Designing a nanobody against a hybrid sensory kinase

The target was the hybrid sensory kinase in a two-component regulatory system with RcsB and YojN, from Archaea.

Target sequence, possibly a single domain: MLAGLDLNILLAEDNPINRKIALIALKKLGLKADTAENGQEVLVAMEEHHYDLVLMDIQMPEMDGIEATKNIRKRWSRGPKIIVITSIEAEMCRDLCYDAGADDYLNKPVKTDELGAAIERNMCDIGLHSAANAQALYV

Starting nanobody, numbered sequentially rather than by an antibody scheme: EVQLVESGGGLVQPGGSLRLSCAASGGTVPILGMGWFRQAPGKEREFVAAIASNSGVTAYADSVKGRFTISADNSKNTAYLQMNSLKPEDTAVYYCAKVDYSGRIDWGQGTLVTVSS

Folding the sequences together gives this model.
């Protein structure tokens, strides 16, 4: 269970409806996120705050998610996990995202169970162990 | 209205090289990326290579890594696939594709590449 984990999450999504859907899915998982509306805002946010996870849309103005992912990996050697979330179904875009440095890829609309599964399979490298260890003290 | 025109296919001996070109025209939404797929007789279409227009990020199928190189000239909306060290297994119809920022994908008509002795 992801609820109660102290994850610093950044959600990059310029569409307000998609942003709300993702935030609702995160809330159902017991998680919160800061938001960004383009790739440049992601980079600014990362300069100002630490993030364990970025949920990255591809289709953003100014700097798309592929370019933002590349820049994160260029600038931060121990950067966040990056899960791409997109409505683009083209296999070509999935492969471009992974080669840019993404760790995972989900299709829109964002479903709570799929989002939770993607976060869980990536969490062993993010340091989620401290929050999970605190919950384990009650077993 | 969107047109993708592939060129550069043909017959080549094993170990040879070919360069494919794909010119995109007619679109009003900016291009996110361009790429190549291929379909051999009796097989499903498979991904070959792609390039993102703004970032220049490239991706390759494992079967072509180190032998094929994708590039683009964004001023001409054109992608290129340099295919070196060709093998009989590379024989296929090669299709250009583009994806734009709306998520729409468009396909070319295909160009035949035959690698045979």
């Amino acid at each position: 269970m992801l609820a109660g984990l102290d994850l610093n999450i950044l959600l990059a999504e310029d569409n307000p409806i998609n942003r709300k859907i993702a935030l609702i899915a995160l809330k159902k998982l017991g998680l919160k996120a800061d938001t960004a509306e383009n790739g440049q805002e992601v980079l600014v946010a990362m300069e100002e705050h630490h993030y364990d996870l970025v949920l990255m849309d591809i289709q953003m103005p100014e700097m798309d998610g592929i370019e933002a992912t590349k820049n994160i990996r260029k600038r931060w050697s121990r950067g966040p996990k990056i899960i791409v979330i997109t409505s683009i179904e083209a296999e070509m875009c999935r492969d471009l995202c992974y080669d840019a440095g993404a760790d995972d890829y989900l299709n829109k609309p964002v479903k709570t169970d799929e989002l939770g599964a993607a976060i869980e399979r990536n969490m062993c490298d993010i340091g989620l162990h401290s929050a999970a260890n605190a919950q384990a003290l009650y077993v | 209205e969107v047109q993708l025109v592939e060129s550069g296919g043909g017959l080549v001996q094993p170990g040879g090289s070919l360069r494919l070109s794909c010119a995109a025209s007619g679109g009003t939404v900016p291009i996110l990326g361009m790429g190549w797929f291929r379909q051999a007789p009796g097989k499903e279409r498979e991904f070959v290579a792609a390039i993102a227009s703004n970032s220049g990020v490239t991706a390759y199928a494992d079967s072509v890594k180190g032998r094929f190189t994708i590039s683009a000239d964004n001023s001409k909306n054109t992608a290129y696939l340099q295919m070196n060290s060709l093998k009989p297994e590379d024989t296929a119809v090669y299709y250009c594709a583009k994806v734009d920022y709306s998520g729409r994908i468009d396909w070319g008509q295909g160009t035949l590449v035959t690698v045979s002795s």

All structures and outcomes here came from computational modelling, so they are plausible predictions that have not been checked by measurement.

The first candidate replaced Y with F at position 101, in the binder's CDR3. The tyrosine had rested against target D64 and hydrogen-bonded to it, while its backbone bonded to target Q59. The candidate came out behind in the prediction. Phenylalanine kept the backbone bond and touched both residues, but had no hydroxyl to offer D64. That probably explained the loss, even though binder N54 picked up a bond to D64.

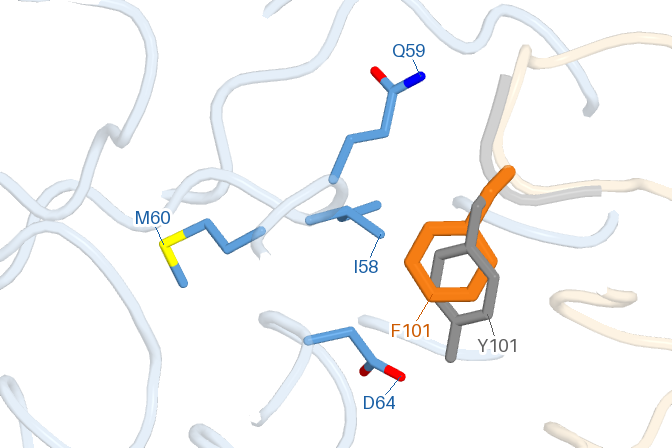
Y to F at position 101 near target Q59 and D64, with the old side chain gray, the new one orange and target residues blue. Only one of the repeated predictions is pictured each time, with dashes for its possible hydrogen bonds; the text goes by what most predictions agree on, which may be fewer bonds.

Next came V to I at position 57, in CDR2, where valine nestled among target I66, K70, L96, D99 and A100. The result was a large predicted loss. The model could not place the binder reliably, which suggested that this partly hydrophobic pocket had no room for even one more carbon.

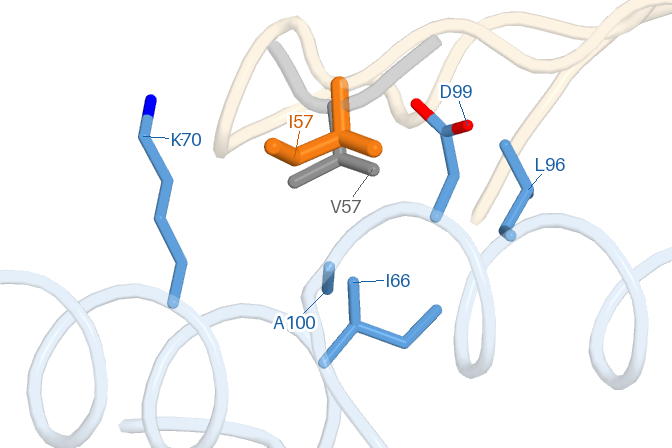
V to I at position 57, with target I66, K70, L96, D99 and A100.

Another candidate carried V to F at position 57, putting a ring where valine had met target I66, L96 and their neighbours. It fell far behind in the prediction. Again no dependable complex emerged, and crowding seemed the likely cause.

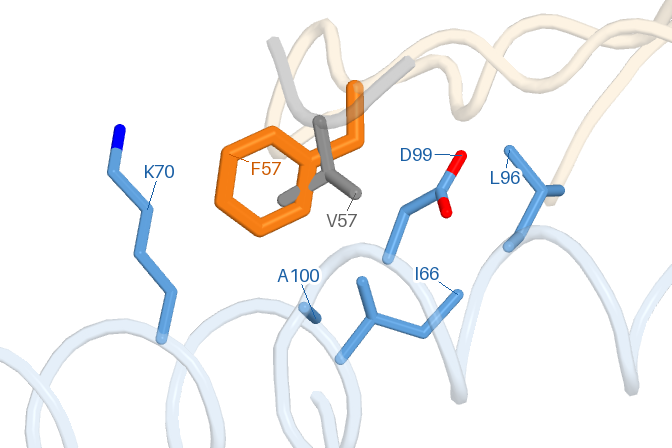
V to F at position 57, with target I66, K70, L96, D99 and A100.

Two CDR2 replacements came together: T to K at position 58 and A to R at position 59. The threonine had only grazed target L96 and D99, while the alanine lay against both and D95. A large predicted loss followed, with the binder's placement left uncertain. Positive charges might seem to suit the target's aspartates, but long side chains may not have fitted so close to the helix. Neither replacement could be blamed alone.

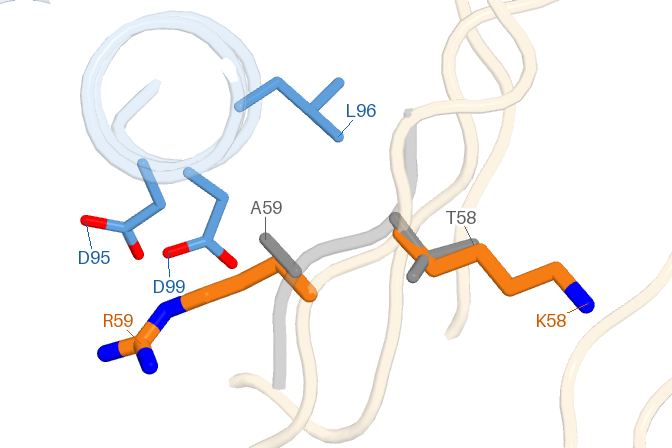
T to K at position 58 and A to R at position 59, with target D95, L96 and D99.

The following candidate combined Y to F at position 101 with I to E at position 105, both in CDR3. The tyrosine had bonded to target Q59 and D64, and the isoleucine had touched target A90. This pair came out ahead in the prediction and became the current lead. F101 behaved as before, E105 still met A90, binder N54 bonded to D64, and framework F37 reached target E91. Since phenylalanine alone had been a loss, the glutamate evidently made the difference in this background, although its contacts did not show why.

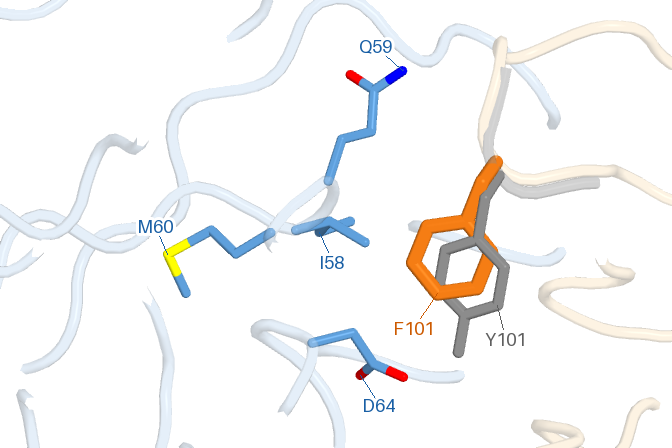
Y to F at position 101, with target I58, Q59, M60 and D64.

G to V at position 33, in CDR1, was then paired with S to V at position 55, in CDR2. The glycine had scarcely reached target M92; the serine touched target E67 and bonded through its backbone to K70. The prediction put this candidate far behind. V33 met target M92, C93 and L96, and V55 kept the serine's contacts, but binder A52, N54 and V99 lost contacts with target L96, D64 and A90, respectively. One or both branched side chains may have nudged the loops out of position.

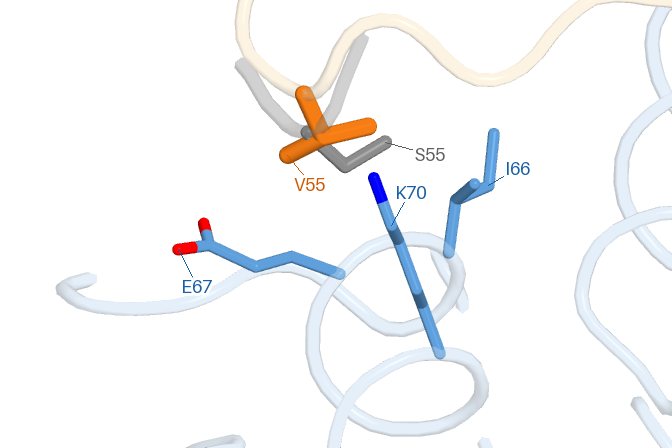
S to V at position 55, with target I66, E67 and K70.

Next, G to M at position 33 accompanied I to T at position 51, in CDR2. The old residues had only brushed target M92 and L96, respectively. The outcome was a predicted gain, and both replacements entered the current lead. M33 lay against target M92, C93 and L96, while T51 stayed at the margin. Binder S102 gained a backbone bond to target Q59, and binder V99 left target A90. Flexible methionine may have filled the hydrophobic space without the strain of a branched side chain, though its effect was not isolated.

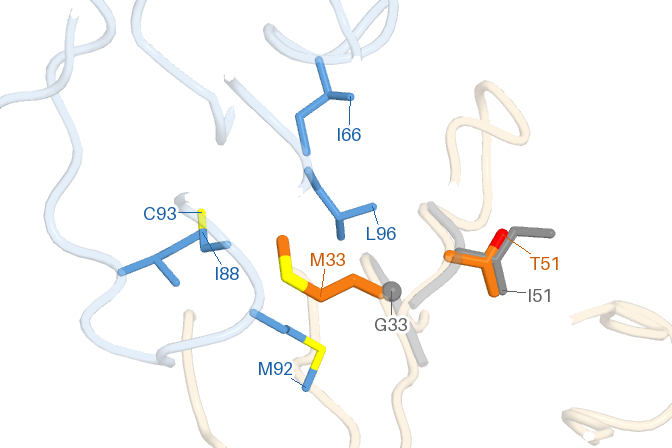
G to M at position 33 and I to T at position 51, with target I66, I88, M92, C93 and L96.

Another pair was M to Q at position 33 and V to R at position 57. The methionine had covered target M92, C93 and L96, and the valine had occupied the pocket by target I66. This brought a large predicted loss and no trustworthy binding arrangement. Both replacements put polar groups against hydrophobic surface, and arginine was probably too big as well, but their shares could not be separated.

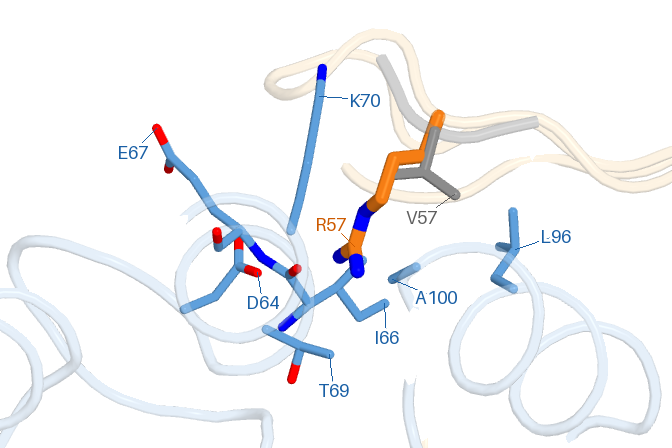
V to R at position 57, laid onto the earlier design's pose, with target I66, E67, K70, L96 and A100.

G to N at position 35, in CDR1, came with A to M at position 59. The glycine had been at the edge of target M92, and the alanine against target D95, L96 and D99. The candidate landed far behind in the prediction. Both new residues kept the same partners, but contacts shifted elsewhere: binder A50 lost target M92, binder A97 gained it, and binder E105 traded target A90 for a bond to the backbone of target E89. Added bulk at either position may have changed how the binder sat.

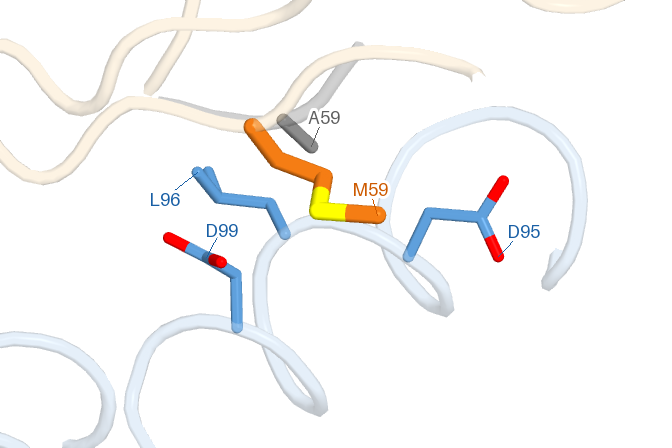
A to M at position 59, with target D95, L96 and D99.

A single replacement followed, S to L at position 53, where the CDR2 serine had no lasting contact with the target. It gave a predicted gain and was carried into the current lead. Leucine made no lasting contact either, although binder V99 now touched target I88. An indirect effect on loop shape was possible, but the contacts did not explain the gain.

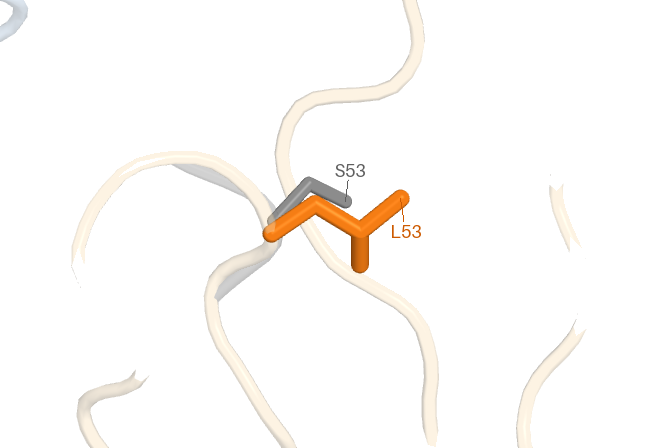
S to L at position 53, with no target residue near enough to be drawn.

The next candidate had F to N at position 101 and E to W at position 105. In the current lead, the phenylalanine lay against target Q59 and M60, and the glutamate against target A90. The pair came out behind in the prediction. N101 kept only the backbone bond to Q59, while W105 spread over target E89, E91 and M92. Losing the ring at position 101 may have cost more than tryptophan supplied, or tryptophan may itself have been unsuitable.

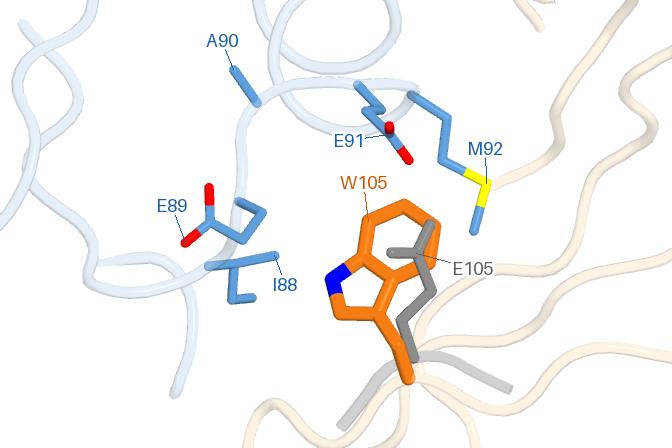
E to W at position 105, with target I88, E89, A90, E91 and M92.

A to H at position 50, in CDR2, was combined with F to Y at position 101. The alanine had touched target M92 and L96, and the phenylalanine target Q59 and M60. The predicted loss was large. H50 kept its partners and bonded to the backbone of M92, and Y101 bonded to target D64. However, binder F47 lost M92, binder N54 lost D64, and binder E105 moved from target A90 to M92. Histidine may have crowded the area around M92; in any case, new hydrogen bonds did not guarantee a gain.

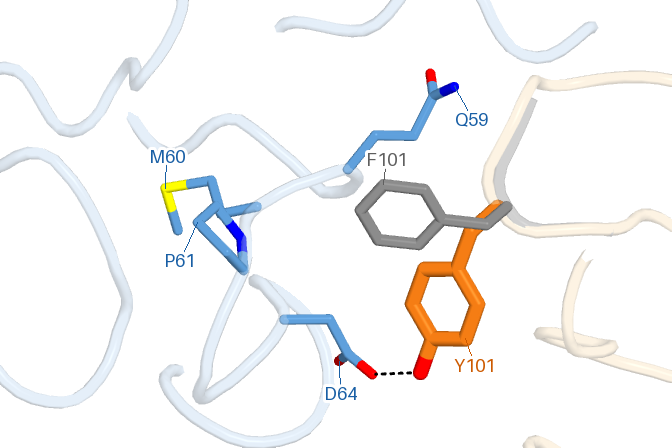
F to Y at position 101, with target Q59, M60, P61 and D64.

Then came V to A at position 57 with G to S at position 103, in CDR3. The valine had filled its pocket, while the glycine had only skimmed target Q59 and I88. This candidate trailed the current lead in the prediction. A57 hardly reached target I66, K70 and L96. S103 bonded to target Q59 and S87 and touched I88, but binder S102 lost its bond to Q59 and binder F101 left target M60. The underfilled pocket and the CDR3 rearrangement could each have contributed.

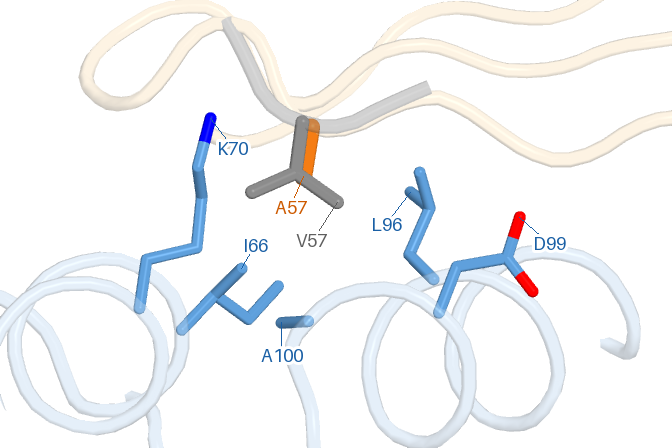
V to A at position 57, with target I66, K70, L96, D99 and A100.

V to S at position 57 was tried alone, at the site enclosed by target I66, K70, L96, D99 and A100. It produced a predicted loss. Serine made only glancing contact with these residues, and was probably too small and polar to stand in for valine.

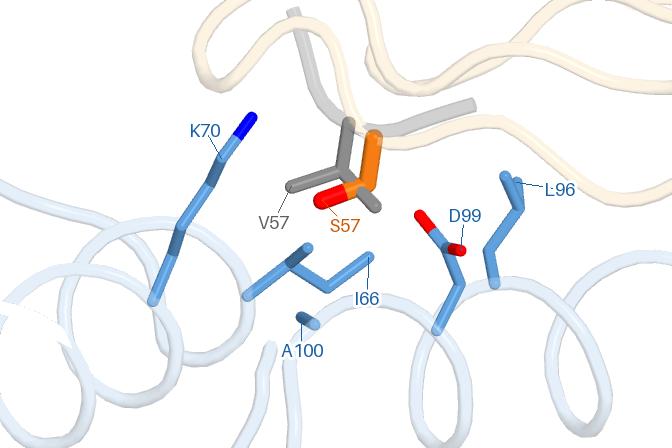
V to S at position 57, with target I66, K70, L96, D99 and A100.

V to T at position 57 exchanged one of the valine's methyl groups in that pocket for a hydroxyl. This candidate came out behind in the prediction. Threonine held on to target D99 and A100 but lost I66, K70 and L96, suggesting that hydrophobic character mattered as well as shape.

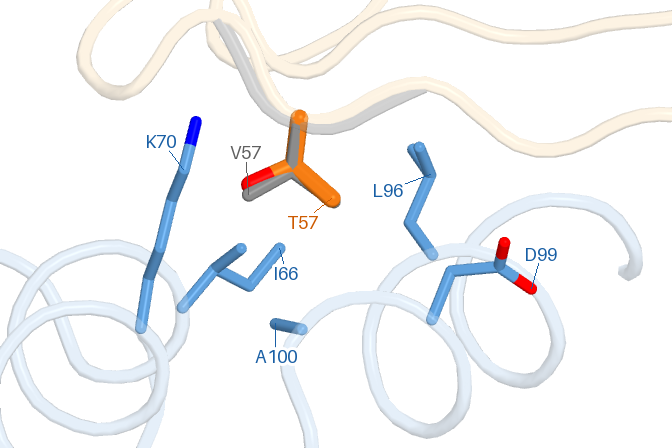
V to T at position 57, with target I66, K70, L96, D99 and A100.

Another candidate joined V to A at position 57 with F to Y at position 101, changing the residues that had met the target's I66 pocket and its Q59 and M60. The outcome was a predicted loss. Alanine again made only faint contact. Y101 bonded to target D64, while binder N54 lost that bond and binder F37 lost target M92. Tyrosine and N54 seemed to be alternative partners for D64, so the hydroxyl probably did little to offset the emptier pocket.

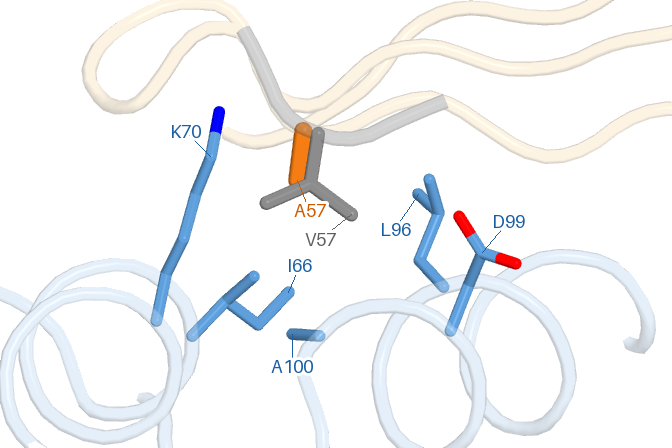
V to A at position 57, with target I66, K70, L96, D99 and A100.

T to Q at position 51 altered a residue that had only brushed target L96. The prediction was essentially unchanged, and the current lead stayed. Glutamine was just as peripheral, so this side chain probably contributed little to the interface.

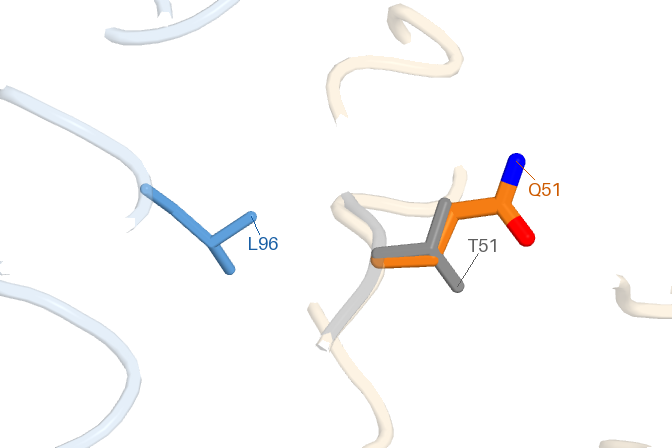
T to Q at position 51, with target L96.

A to G at position 50 removed a methyl group that had touched target M92 and L96. The candidate came out about level in the prediction and was not carried forward. Glycine only grazed L96; binder F101 gained target D64, and binder V99 lost target I88. The methyl group appeared dispensable.

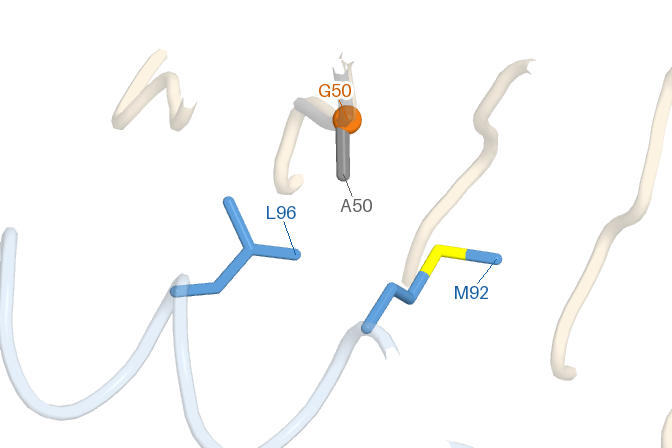
A to G at position 50, with target M92 and L96.

The best design overall came out far ahead of the start in the prediction, with a confidently modelled interface. It carried G to M at position 33, I to T at position 51, S to L at position 53, Y to F at position 101 and I to E at position 105.

Final sequence: EVQLVESGGGLVQPGGSLRLSCAASGGTVPILMMGWFRQAPGKEREFVAATALNSGVTAYADSVKGRFTISADNSKNTAYLQMNSLKPEDTAVYYCAKVDFSGREDWGQGTLVTVSS

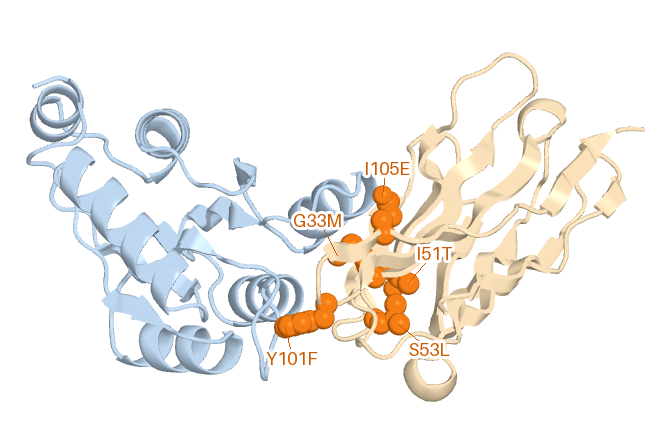
The whole final complex, with the target pale blue, the binder pale orange and side chains that differ from the start as orange spheres.

Against this target, the predictions favored hydrophobic cover for the helical surface around its M92 and L96, supplied by binder M33, F37, F47 and V99 alongside small residues at positions 50 and 59. The clearest preference was for valine at binder position 57, in the pocket formed by target I66, K70, L96, D99 and A100. Smaller or more polar residues there gave predicted losses, and bigger ones gave large predicted losses.

At the target's Q59 to D64 loop, the favored arrangement had a ring at binder position 101, backbone bonds from binder F101 and S102 to Q59, and binder N54 bonded to D64. Binder S55 added a backbone bond to target K70. Glutamate at binder position 105, alongside F101, and leucine at position 53 were also favored, for unclear reasons, while position 51 seemed tolerant. The predictions argued against changing binder V57 and, less directly because those replacements came in pairs, against bulk at positions 35, 50 and 59 or extra hydrogen bonds gained at the expense of existing contacts.